The target was an ABM domain-containing protein from Flavobacterium, and the sequence used may represent a single domain of it. Its site combined a helical face, both acidic and hydrophobic, with a neighbouring loop and strands.

The target sequence was: MAIVIKFKHSNFTETKYLEAIKKLQDAGQGNPKGRSYHVCYGNNNEVDILDVWESMEDFEAFGEILIPILNSMEVKLGVPDIQNIFGIIKGY

The starting binder was an antibody Fv: VH: EVQLVESGGGLVQPGRSLRLSCAASGFTLSSYVMHWVRQAPGKGLEWVSGIFKSGNYADYADSVKGRFTISRDNAKNSLYLQMNSLRAEDTALYYCAKAERFPLTLAYYIDYWGQGTLVTVSS VL: DIQMTQSPSSLSASVGDRVTITCRASQSIYRLLNWFQHKPGKAPKLLIYGASTLQSGVPSRFSGSGSGTDFTLTISSLQPEDFATYYCQQYDQTLRRTFGQGTKLEIK

Here is the predicted structure of the unmutated complex.
């Protein structure tokens, strides 16, 4: 079942976001299996993430790479808000 | 039936090493986060170490970091704890523990424990 | 690390009594808290996970409540086999785990 995930992280700036993306890319996880959409939004002092994943299992596997990276950057991972997707309408 | 059987405990002198093993049966080890937890005589439960399903990342209590190494061999359905530079305060019953994912989180709760293997560090 | 403080450290109660054990986290852990029962010579046993969800095979006289920092384990009608030490444990989205110091329950 496809899921939408909203992340709220403490101490997560745009600069830390870009660093996390670089570390994920270096770990071969720049385009992880099963993530079909990724949005980073907010303001440069505190950003939030919205992801679309094909399954909880794909997200869980990604989490094993993500959690150590965020911890190394002193970004505290909060409990993600995870909901089932009932439909997606793609824009142009 | 789920089973976890620890082995490798014994009496050793301070500064020596031991390797603990935990053989899993009745489930596929690679599907679960695994932990070691210990209990010193007359004391409470103390978390020692944990390892992700893949085995690619592990973490340790500050009291054992740098001395102990957790590992898993998913093909052999087994978990290990290499304990180096043992100290008297490492004397404890060591439990292998299996953890299940709490729904809609990346948090894993221990749901099953082995019977433990006793490590005594004494000169 | 998140510190977990249990209260009381020990208590005595009679068969049939209602028993309450509390656990406080040093920071919010949402509902990511277990309760374990540990009897001498046996492996610890999971009673409650997610603060309030009863593990399969655990008697309904056990219940858990709370969220955030304050959590409670309740035994509604104490039985002779409930003599044990009880531990709370946090399990956040890291690998690190913290146990409370334990509550030794003795049956009068």
């Amino acid at each position: 079942m496809a899921i939408v995930i909203k992340f709220k992280h403490s101490n997560f700036t745009e600069t830390k976001y870009l660093e996390a993306i670089k570390k994920l890319q270096d770990a071969g996880q720049g385009n992880p299996k099963g993530r079909s959409y990724h949005v980073c939004y907010g303001n440069n002092n505190e950003v939030d993430i919205l992801d679309v994943w094909e399954s909880m299992e794909d997200f869980e596997a990604f989490g094993e790479i993500l959690i150590p990276i965020l911890n190394s950057m002193e970004v505290k991972l909060g409990v993600p808000d995870i909901q089932n997707i009932f439909g997606i309408i793609k824009g142009y | 039936e789920v089973q976890l059987v620890e082995s490798g405990g014994g009496l050793v002198q301070p500064g020596r090493s031991l390797r603990l093993s935990c053989a899993a049966s009745g489930f596929t080890l690679s599907s679960y986060v695994m932990h070691w937890v210990r209990q010193a005589p007359g004391k409470g439960l103390e978390w020692v170490s944990g390892i992700f399903k893949s085995g690619n990342y592990a973490d340790y209590a500050d009291s054992v970091k740098g001395r102990f190494t957790i590992s898993r061999d998913n093909a052999k359905n087994s978990l290990y704890l290499q304990m180096n530079s043992l100290r008297a305060e490492d004397t404890a019953l060591y439990y292998c523990a299996k953890a299940e994912r709490f729904p809609l989180t990346l948090a894993y709760y221990i749901d099953y424990w082995g019977q433990g293997t006793l490590v005594t560090v004494s000169s | 690390d998140i510190q977990m403080t249990q209260s009381p450290s020990s208590l005595s109660a009679s068969v049939g009594d209602r028993v309450t054990i509390t656990c406080r986290a040093s920071q919010s852990i949402y509902r990511l808290l277990n309760w374990f029962q540990h009897k001498p010579g046996k492996a610890p046993k999971l009673l409650i996970y997610g603060a309030s969800t009863l593990q399969s095979g655990v008697p309904s006289r056990f219940s858990g409540s709370g969220s955030g920092t304050d959590f409670t384990l309740t035994i509604s009608s104490l039985q002779p086999e409930d003599f044990a030490t009880y531990y709370c444990q946090q399990y956040d989205q890291t690998l690190r785990r913290t146990f409370g110091q334990g509550t030794k329950l003795e049956i009068k």

Residues were numbered sequentially along each chain, not by an antibody scheme. All structures and outcomes described here were computed, and none was tested experimentally.

At the outset, the heavy-chain CDR-H2 and CDR-H3 loops covered the target helix around Glu60, Glu64, Ile67 and Pro68, while the light chain met the target's Lys76, Gly78 and Val79. Each trial was made on the current lead, the best design up to that point.

The first trial changed heavy-chain leucine 104 to methionine, heavy-chain leucine 106 to threonine and light-chain threonine 94 to leucine. Leu104 had rested against the target's Ile82, Leu106 against its Phe59, Glu60 and Ile67, and Thr94 had grazed its Asn71. With these swaps present, the binder's hold was predicted to loosen greatly, and no reliable complex emerged. Small, polar threonine may have covered the hydrophobic patch poorly, though its effect was not isolated.

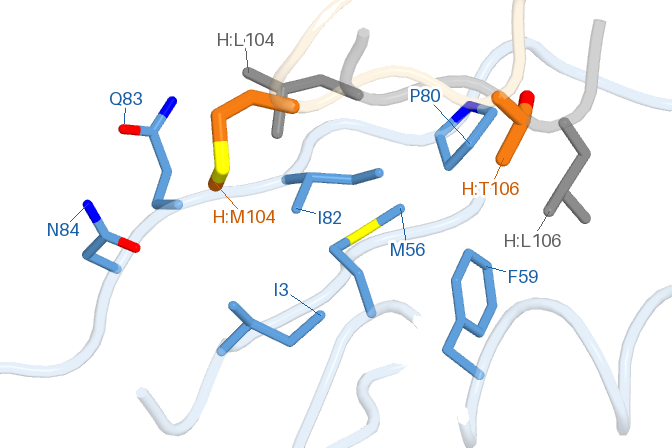
Heavy-chain leucine 106 to threonine and leucine 104 to methionine are shown near target Phe59 and Ile82, with old side chains gray, new ones orange and target residues blue. These views use one predicted model apiece and draw its polar contacts as dashes; the text counts only contacts that most of the models share.

Next came heavy-chain arginine 101 to lysine, heavy-chain leucine 104 to tyrosine and light-chain tyrosine 30 to aspartate. Arg101 had touched the target's Met56 and formed a salt bridge with its Glu60, while Leu104 and Tyr30 met target Ile82 and Val79, respectively. In this variant, the modelled hold was essentially unchanged, and the current lead stood. Lysine preserved the salt bridge and the other new residues kept their partners, which perhaps outweighed losing the Met56 contact and heavy-chain Tyr108's contacts with Glu60.

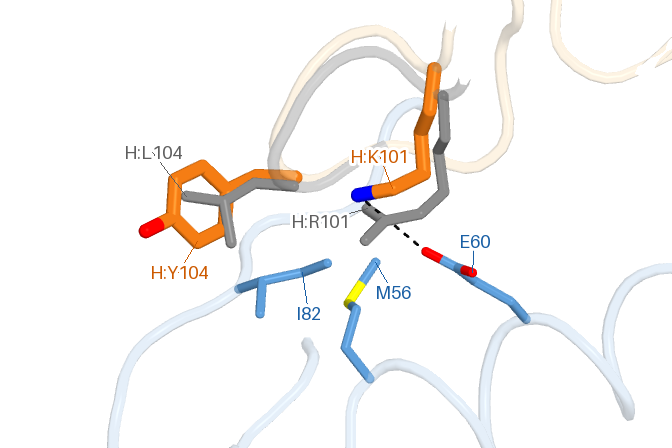
Heavy-chain arginine 101 to lysine and leucine 104 to tyrosine are shown with target Met56, Glu60 and Ile82.

The third trial combined heavy-chain serine 54 to arginine, heavy-chain leucine 106 to threonine and light-chain threonine 94 to serine. Ser54 had hydrogen-bonded to the target's Glu64, Leu106 had covered its Phe59 and Ile67, and Thr94 lay by its Asn71. Following these swaps, the complex was predicted to be far less stable, with no dependable placement. Threonine 106 again came under suspicion, but arginine might equally have been too large for serine's position.

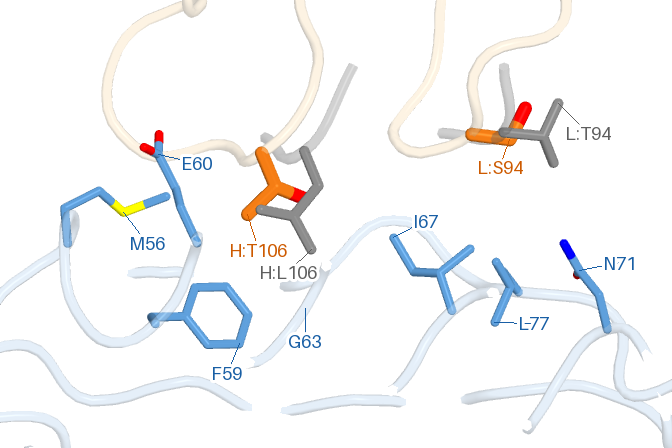
Heavy-chain leucine 106 to threonine and light-chain threonine 94 to serine are shown near target Phe59, Ile67 and Asn71.

Heavy-chain arginine 101 to tyrosine then altered only the CDR-H3 residue that met the target's Met56 and Glu60. With tyrosine, the binder appeared in the model to bind much less tightly and could not be positioned with confidence. The charge pairing was removed, and a bulky, rigid ring may have fitted badly where a flexible chain had lain.

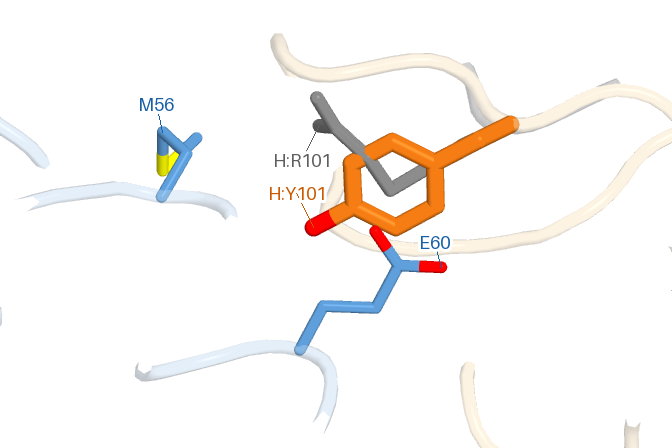
Heavy-chain arginine 101 to tyrosine is shown with target Met56 and Glu60.

The fifth trial made the light-chain swaps leucine 32 to tyrosine, glutamine 55 to tyrosine and threonine 94 to serine. Leu32 had only brushed the target's Val79 and Thr94 its Asn71, and Gln55 had no persistent contact. The variant's predicted affinity rose, and it became the current lead. Tyr32 now lay against target Val79 and Ser94 against target Ile67, while Tyr55 remained out of contact. The closer fit plausibly repaid a lost hydrogen bond between light-chain Gln93 and the target's Gly78 backbone, though no single swap could be credited.

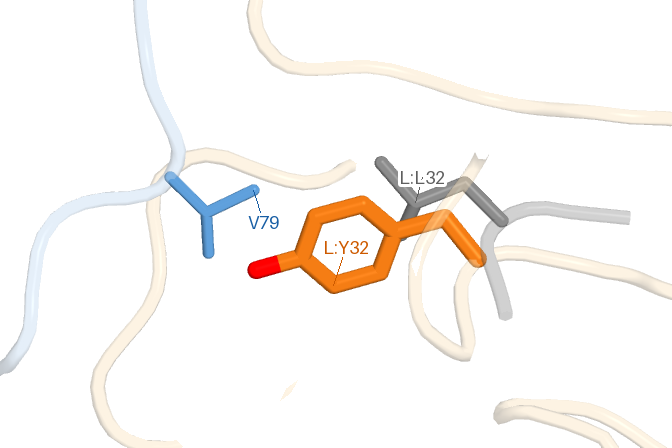
Light-chain leucine 32 to tyrosine is shown with target Val79.

Heavy-chain tyrosine 108 to tryptophan replaced a CDR-H3 residue that leaned on the target's Glu60 and hydrogen-bonded to it. With tryptophan present, the hold was expected to loosen. The new ring only skimmed Glu60, and heavy-chain Lys53 lost its packing there, although light-chain Gln93 gained contact with target Leu77. The larger ring, lacking the hydroxyl, probably suited the carboxylate less well.

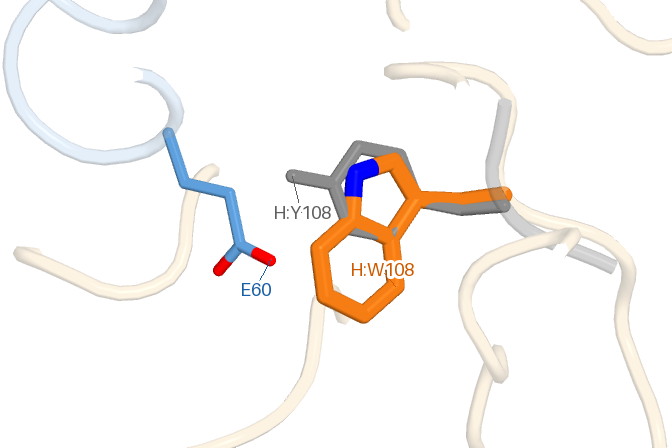
Heavy-chain tyrosine 108 to tryptophan is shown with target Glu60.

The seventh trial changed heavy-chain phenylalanine 52 to lysine, at a CDR-H2 position spanning the target's Glu64, Ile67 and Pro68. In this variant, the computed hold was far weaker, and no credible arrangement was found. Despite the nearby glutamate, the position evidently called for a broad nonpolar surface, which a slender, charged chain could not offer.

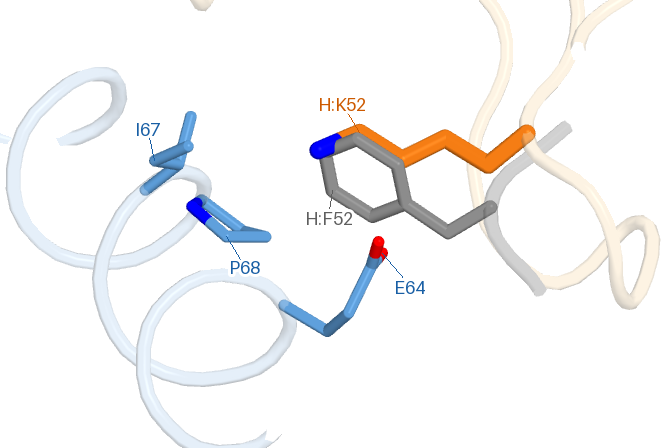
Heavy-chain phenylalanine 52 to lysine is shown with target Glu64, Ile67 and Pro68.

Heavy-chain arginine 101 to glycine was next combined with heavy-chain alanine 107 to threonine and light-chain arginine 97 to valine. Only Arg101 had steadily touched the target, at Met56 and Glu60. Following these swaps, the modelled complex was more stable, and the variant became the current lead. None of the new residues made a lasting contact, but the binder shifted, bringing heavy-chain Phe102 onto target Glu60, Gly63 and Glu64. Heavy-chain Lys53, Leu104 and Leu106 gave up packing against target Glu60, Ile82 and Phe59, respectively. Glycine may have freed CDR-H3 to lay the ring where the target's own glycine left room, although its companions could have contributed. The salt bridge at 101 was thus dispensable, which pointed to bulk as tyrosine's earlier difficulty.

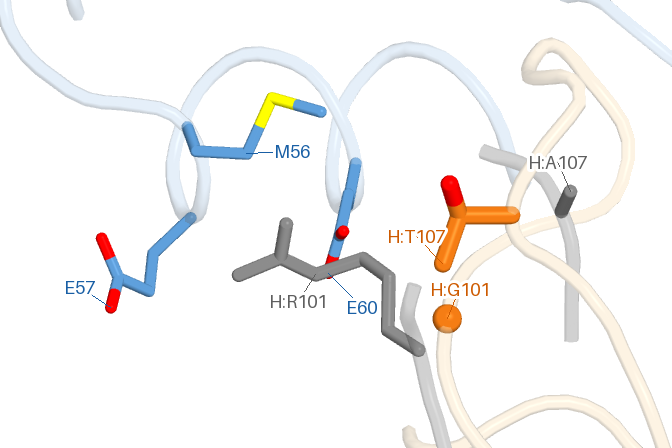
Heavy-chain arginine 101 to glycine and alanine 107 to threonine are shown with target Met56, Glu57 and Glu60.

The ninth trial changed light-chain aspartate 92 to asparagine. This CDR-L3 residue had engaged the target's Lys76 through a salt bridge, packing and a backbone hydrogen bond. With asparagine, the binder was predicted to bind far less tightly. Of these, only the backbone bond survived, and light-chain Gln93 lost its hydrogen bonds to the backbone of target Leu77 and Gly78, though light-chain Tyr32 gained packing with target Val79. Since the two side chains are similar in shape, the charge probably anchored this loop.

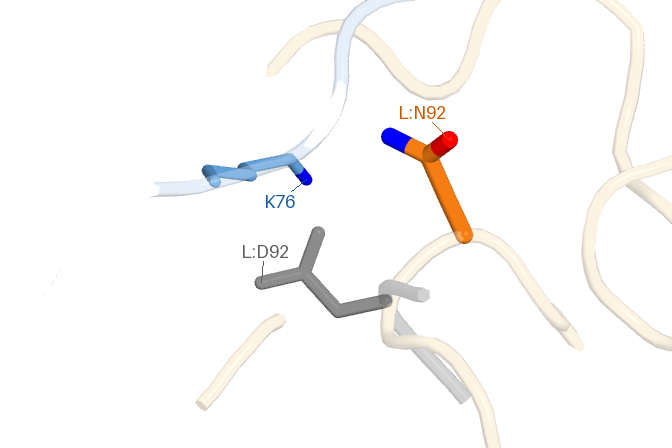
Light-chain aspartate 92 to asparagine is shown with target Lys76.

Heavy-chain glycine 101 to lysine was then tried with light-chain tyrosine 32 to leucine and serine 94 to threonine. Gly101 had no steady contact, Tyr32 hydrogen-bonded to the target's Gly78 backbone, and Ser94 lightly touched its Ile67 and Asn71. The variant's predicted affinity sank far below that of the current lead. Lys101 reached target Glu60, but both light-chain positions lost contact. The binder shifted, restoring earlier contacts of heavy-chain Leu104 and Leu106 and lifting heavy-chain Phe102 off target Glu60, Gly63 and Glu64. This suggested that the older arrangement was the poorer one, without identifying the swap responsible.

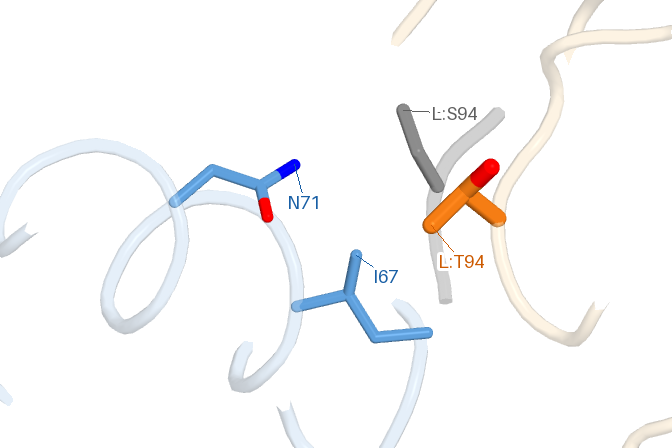
Light-chain serine 94 to threonine is shown with target Ile67 and Asn71.

The eleventh trial changed heavy-chain leucine 106 to isoleucine, at a position that by then had no stable target contact. With isoleucine present, the hold was expected to stay about the same, and the current lead was kept. Isoleucine made no contact either, so exchanging similar hydrophobic residues presumably disturbed little.

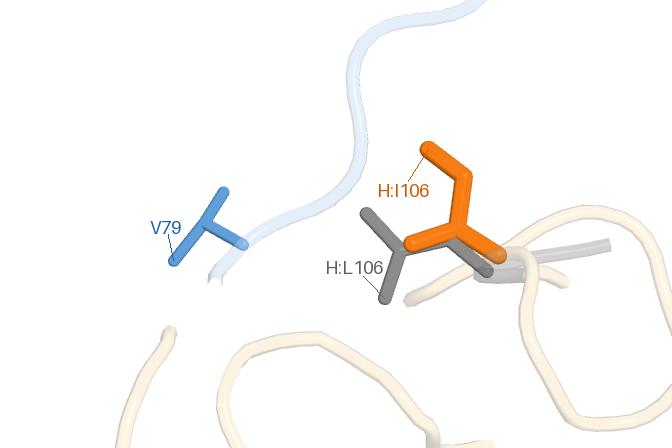
Heavy-chain leucine 106 to isoleucine is shown with target Val79.

The heavy-chain swaps lysine 53 to tyrosine, serine 54 to aspartate and leucine 106 to valine followed. Lys53 had formed a salt bridge with the target's Glu60, both it and Ser54 had hydrogen-bonded to target Glu64, and Leu106 was out of contact. In this variant, the predicted hold was much weaker, with no trustworthy binding geometry. Removing a positive charge and adding a negative one beside the glutamates was the likeliest cause.

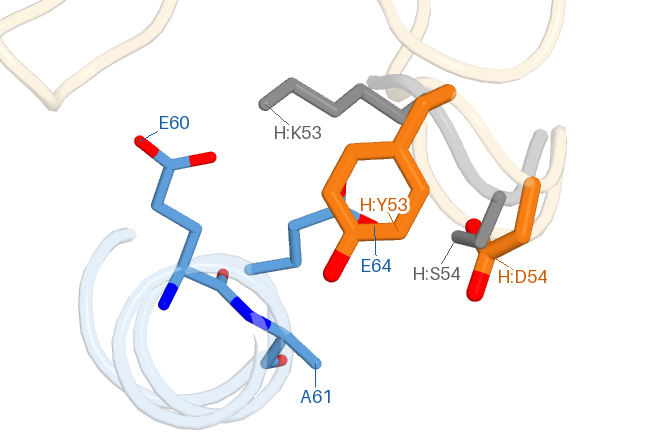
Heavy-chain lysine 53 to tyrosine and serine 54 to aspartate, superimposed on the earlier design's pose, are shown with target Glu60, Ala61 and Glu64.

The thirteenth trial combined heavy-chain leucine 104 to phenylalanine, heavy-chain threonine 105 to isoleucine and light-chain tyrosine 32 to isoleucine. Leu104 now nestled among the target's Phe59, Ile67 and Leu77, Thr105 grazed its Met56, Pro80 and Ile82, and Tyr32 bonded to its Gly78 backbone. Following these swaps, the computed complex was far less stable. Ile105 met target Met56 and heavy-chain Phe52 gained target Pro68, but Phe104 missed Phe59, Ile32 made no contact, and light-chain Asp92 lost its backbone bond to target Lys76. Either poorer hydrophobic fit or a loosened light chain could have been responsible.

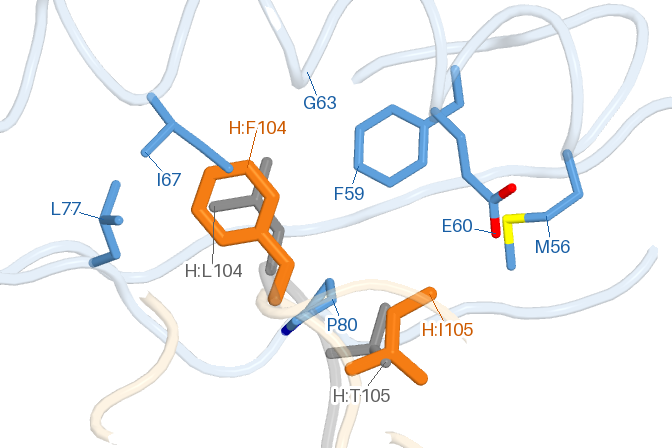
Heavy-chain leucine 104 to phenylalanine and threonine 105 to isoleucine are shown near target Met56, Phe59, Ile67 and Leu77.

Heavy-chain valine 33 to isoleucine enlarged a CDR-H1 residue with no persistent target contact. With isoleucine, the binder appeared in the model to bind more tightly, and the variant became the current lead. Ile33 did not reach the target either, but heavy-chain Phe52 gained contact with target Pro68. The extra carbon may have supported that ring indirectly.

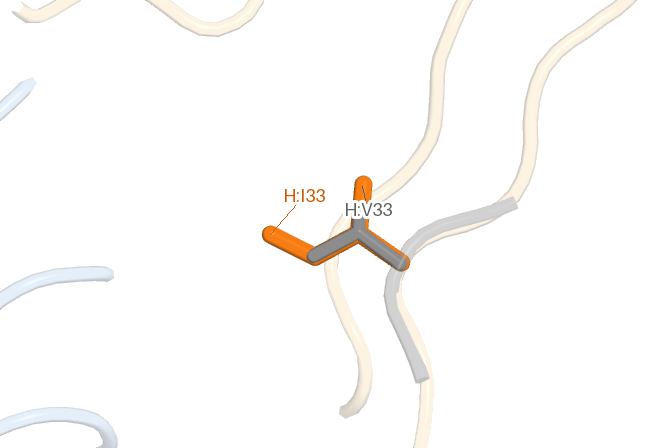
Heavy-chain valine 33 to isoleucine is shown with no target residue near enough to draw.

The fifteenth trial combined heavy-chain serine 54 to glutamate, heavy-chain phenylalanine 102 to leucine and light-chain leucine 95 to histidine. Ser54 had bonded to the target's Glu64, Phe102 had covered its Glu60, Gly63, Glu64 and Ile67, and Leu95 had brushed Ile67. The variant's predicted affinity fell far below that of the current lead, and no convincing complex formed. Repulsion at Glu64 and loss of the flat ring were both plausible causes.

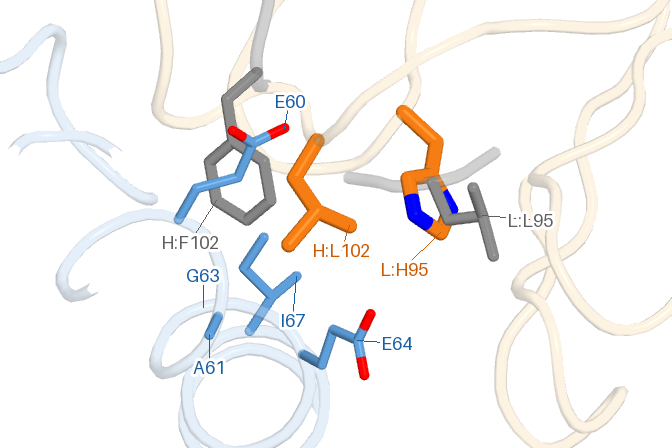
Heavy-chain phenylalanine 102 to leucine and light-chain leucine 95 to histidine are shown near target Glu60, Gly63, Glu64 and Ile67.

The best design came from the fourteenth trial and was predicted to bind far better than the start, through a confidently modelled interface. It carried heavy-chain Ile33, Gly101 and Thr107, and light-chain Tyr32, Tyr55, Ser94 and Val97.

Its sequence was: VH: EVQLVESGGGLVQPGRSLRLSCAASGFTLSSYIMHWVRQAPGKGLEWVSGIFKSGNYADYADSVKGRFTISRDNAKNSLYLQMNSLRAEDTALYYCAKAEGFPLTLTYYIDYWGQGTLVTVSS VL: DIQMTQSPSSLSASVGDRVTITCRASQSIYRYLNWFQHKPGKAPKLLIYGASTLYSGVPSRFSGSGSGTDFTLTISSLQPEDFATYYCQQYDQSLRVTFGQGTKLEIK

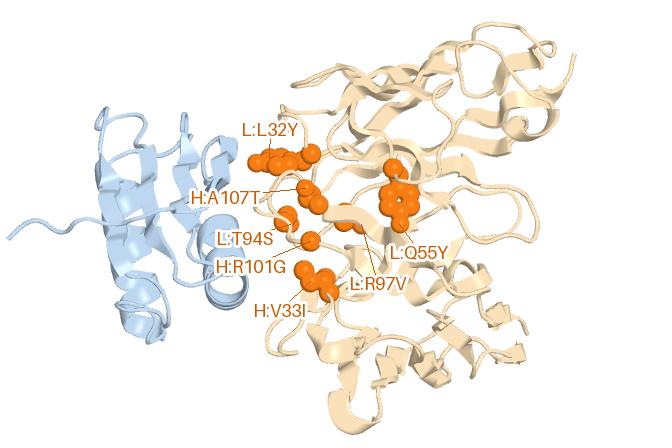
The final complex is shown with the target pale blue, the binder pale orange and the side chains differing from the start as orange spheres.

Overall, the predictions favored nonpolar cover for the target helix, edged by complementary charges. Aromatic rings at heavy-chain 52 and 102 covered the target's Gly63, Ile67 and Pro68, and heavy-chain Leu104 fitted among its Phe59, Ile67 and Leu77. The target's Glu60 and Glu64 suited a positive residue at heavy-chain 53 and a small hydrogen-bonding one at 54, while its Lys76 called for a negative charge at light-chain 92, beside Gln93's bonds to the target backbone. Away from direct contact, isoleucine at heavy-chain 33 helped, and glycine at heavy-chain 101 and tyrosine at light-chain 32 were favored in combination with other swaps. The clearest swaps to avoid were heavy-chain lysine at 52, tyrosine at 101 and tryptophan at 108, and neutralizing light-chain 92. Acidic residues at heavy-chain 54 also appeared unfavorable, although they were never tried alone.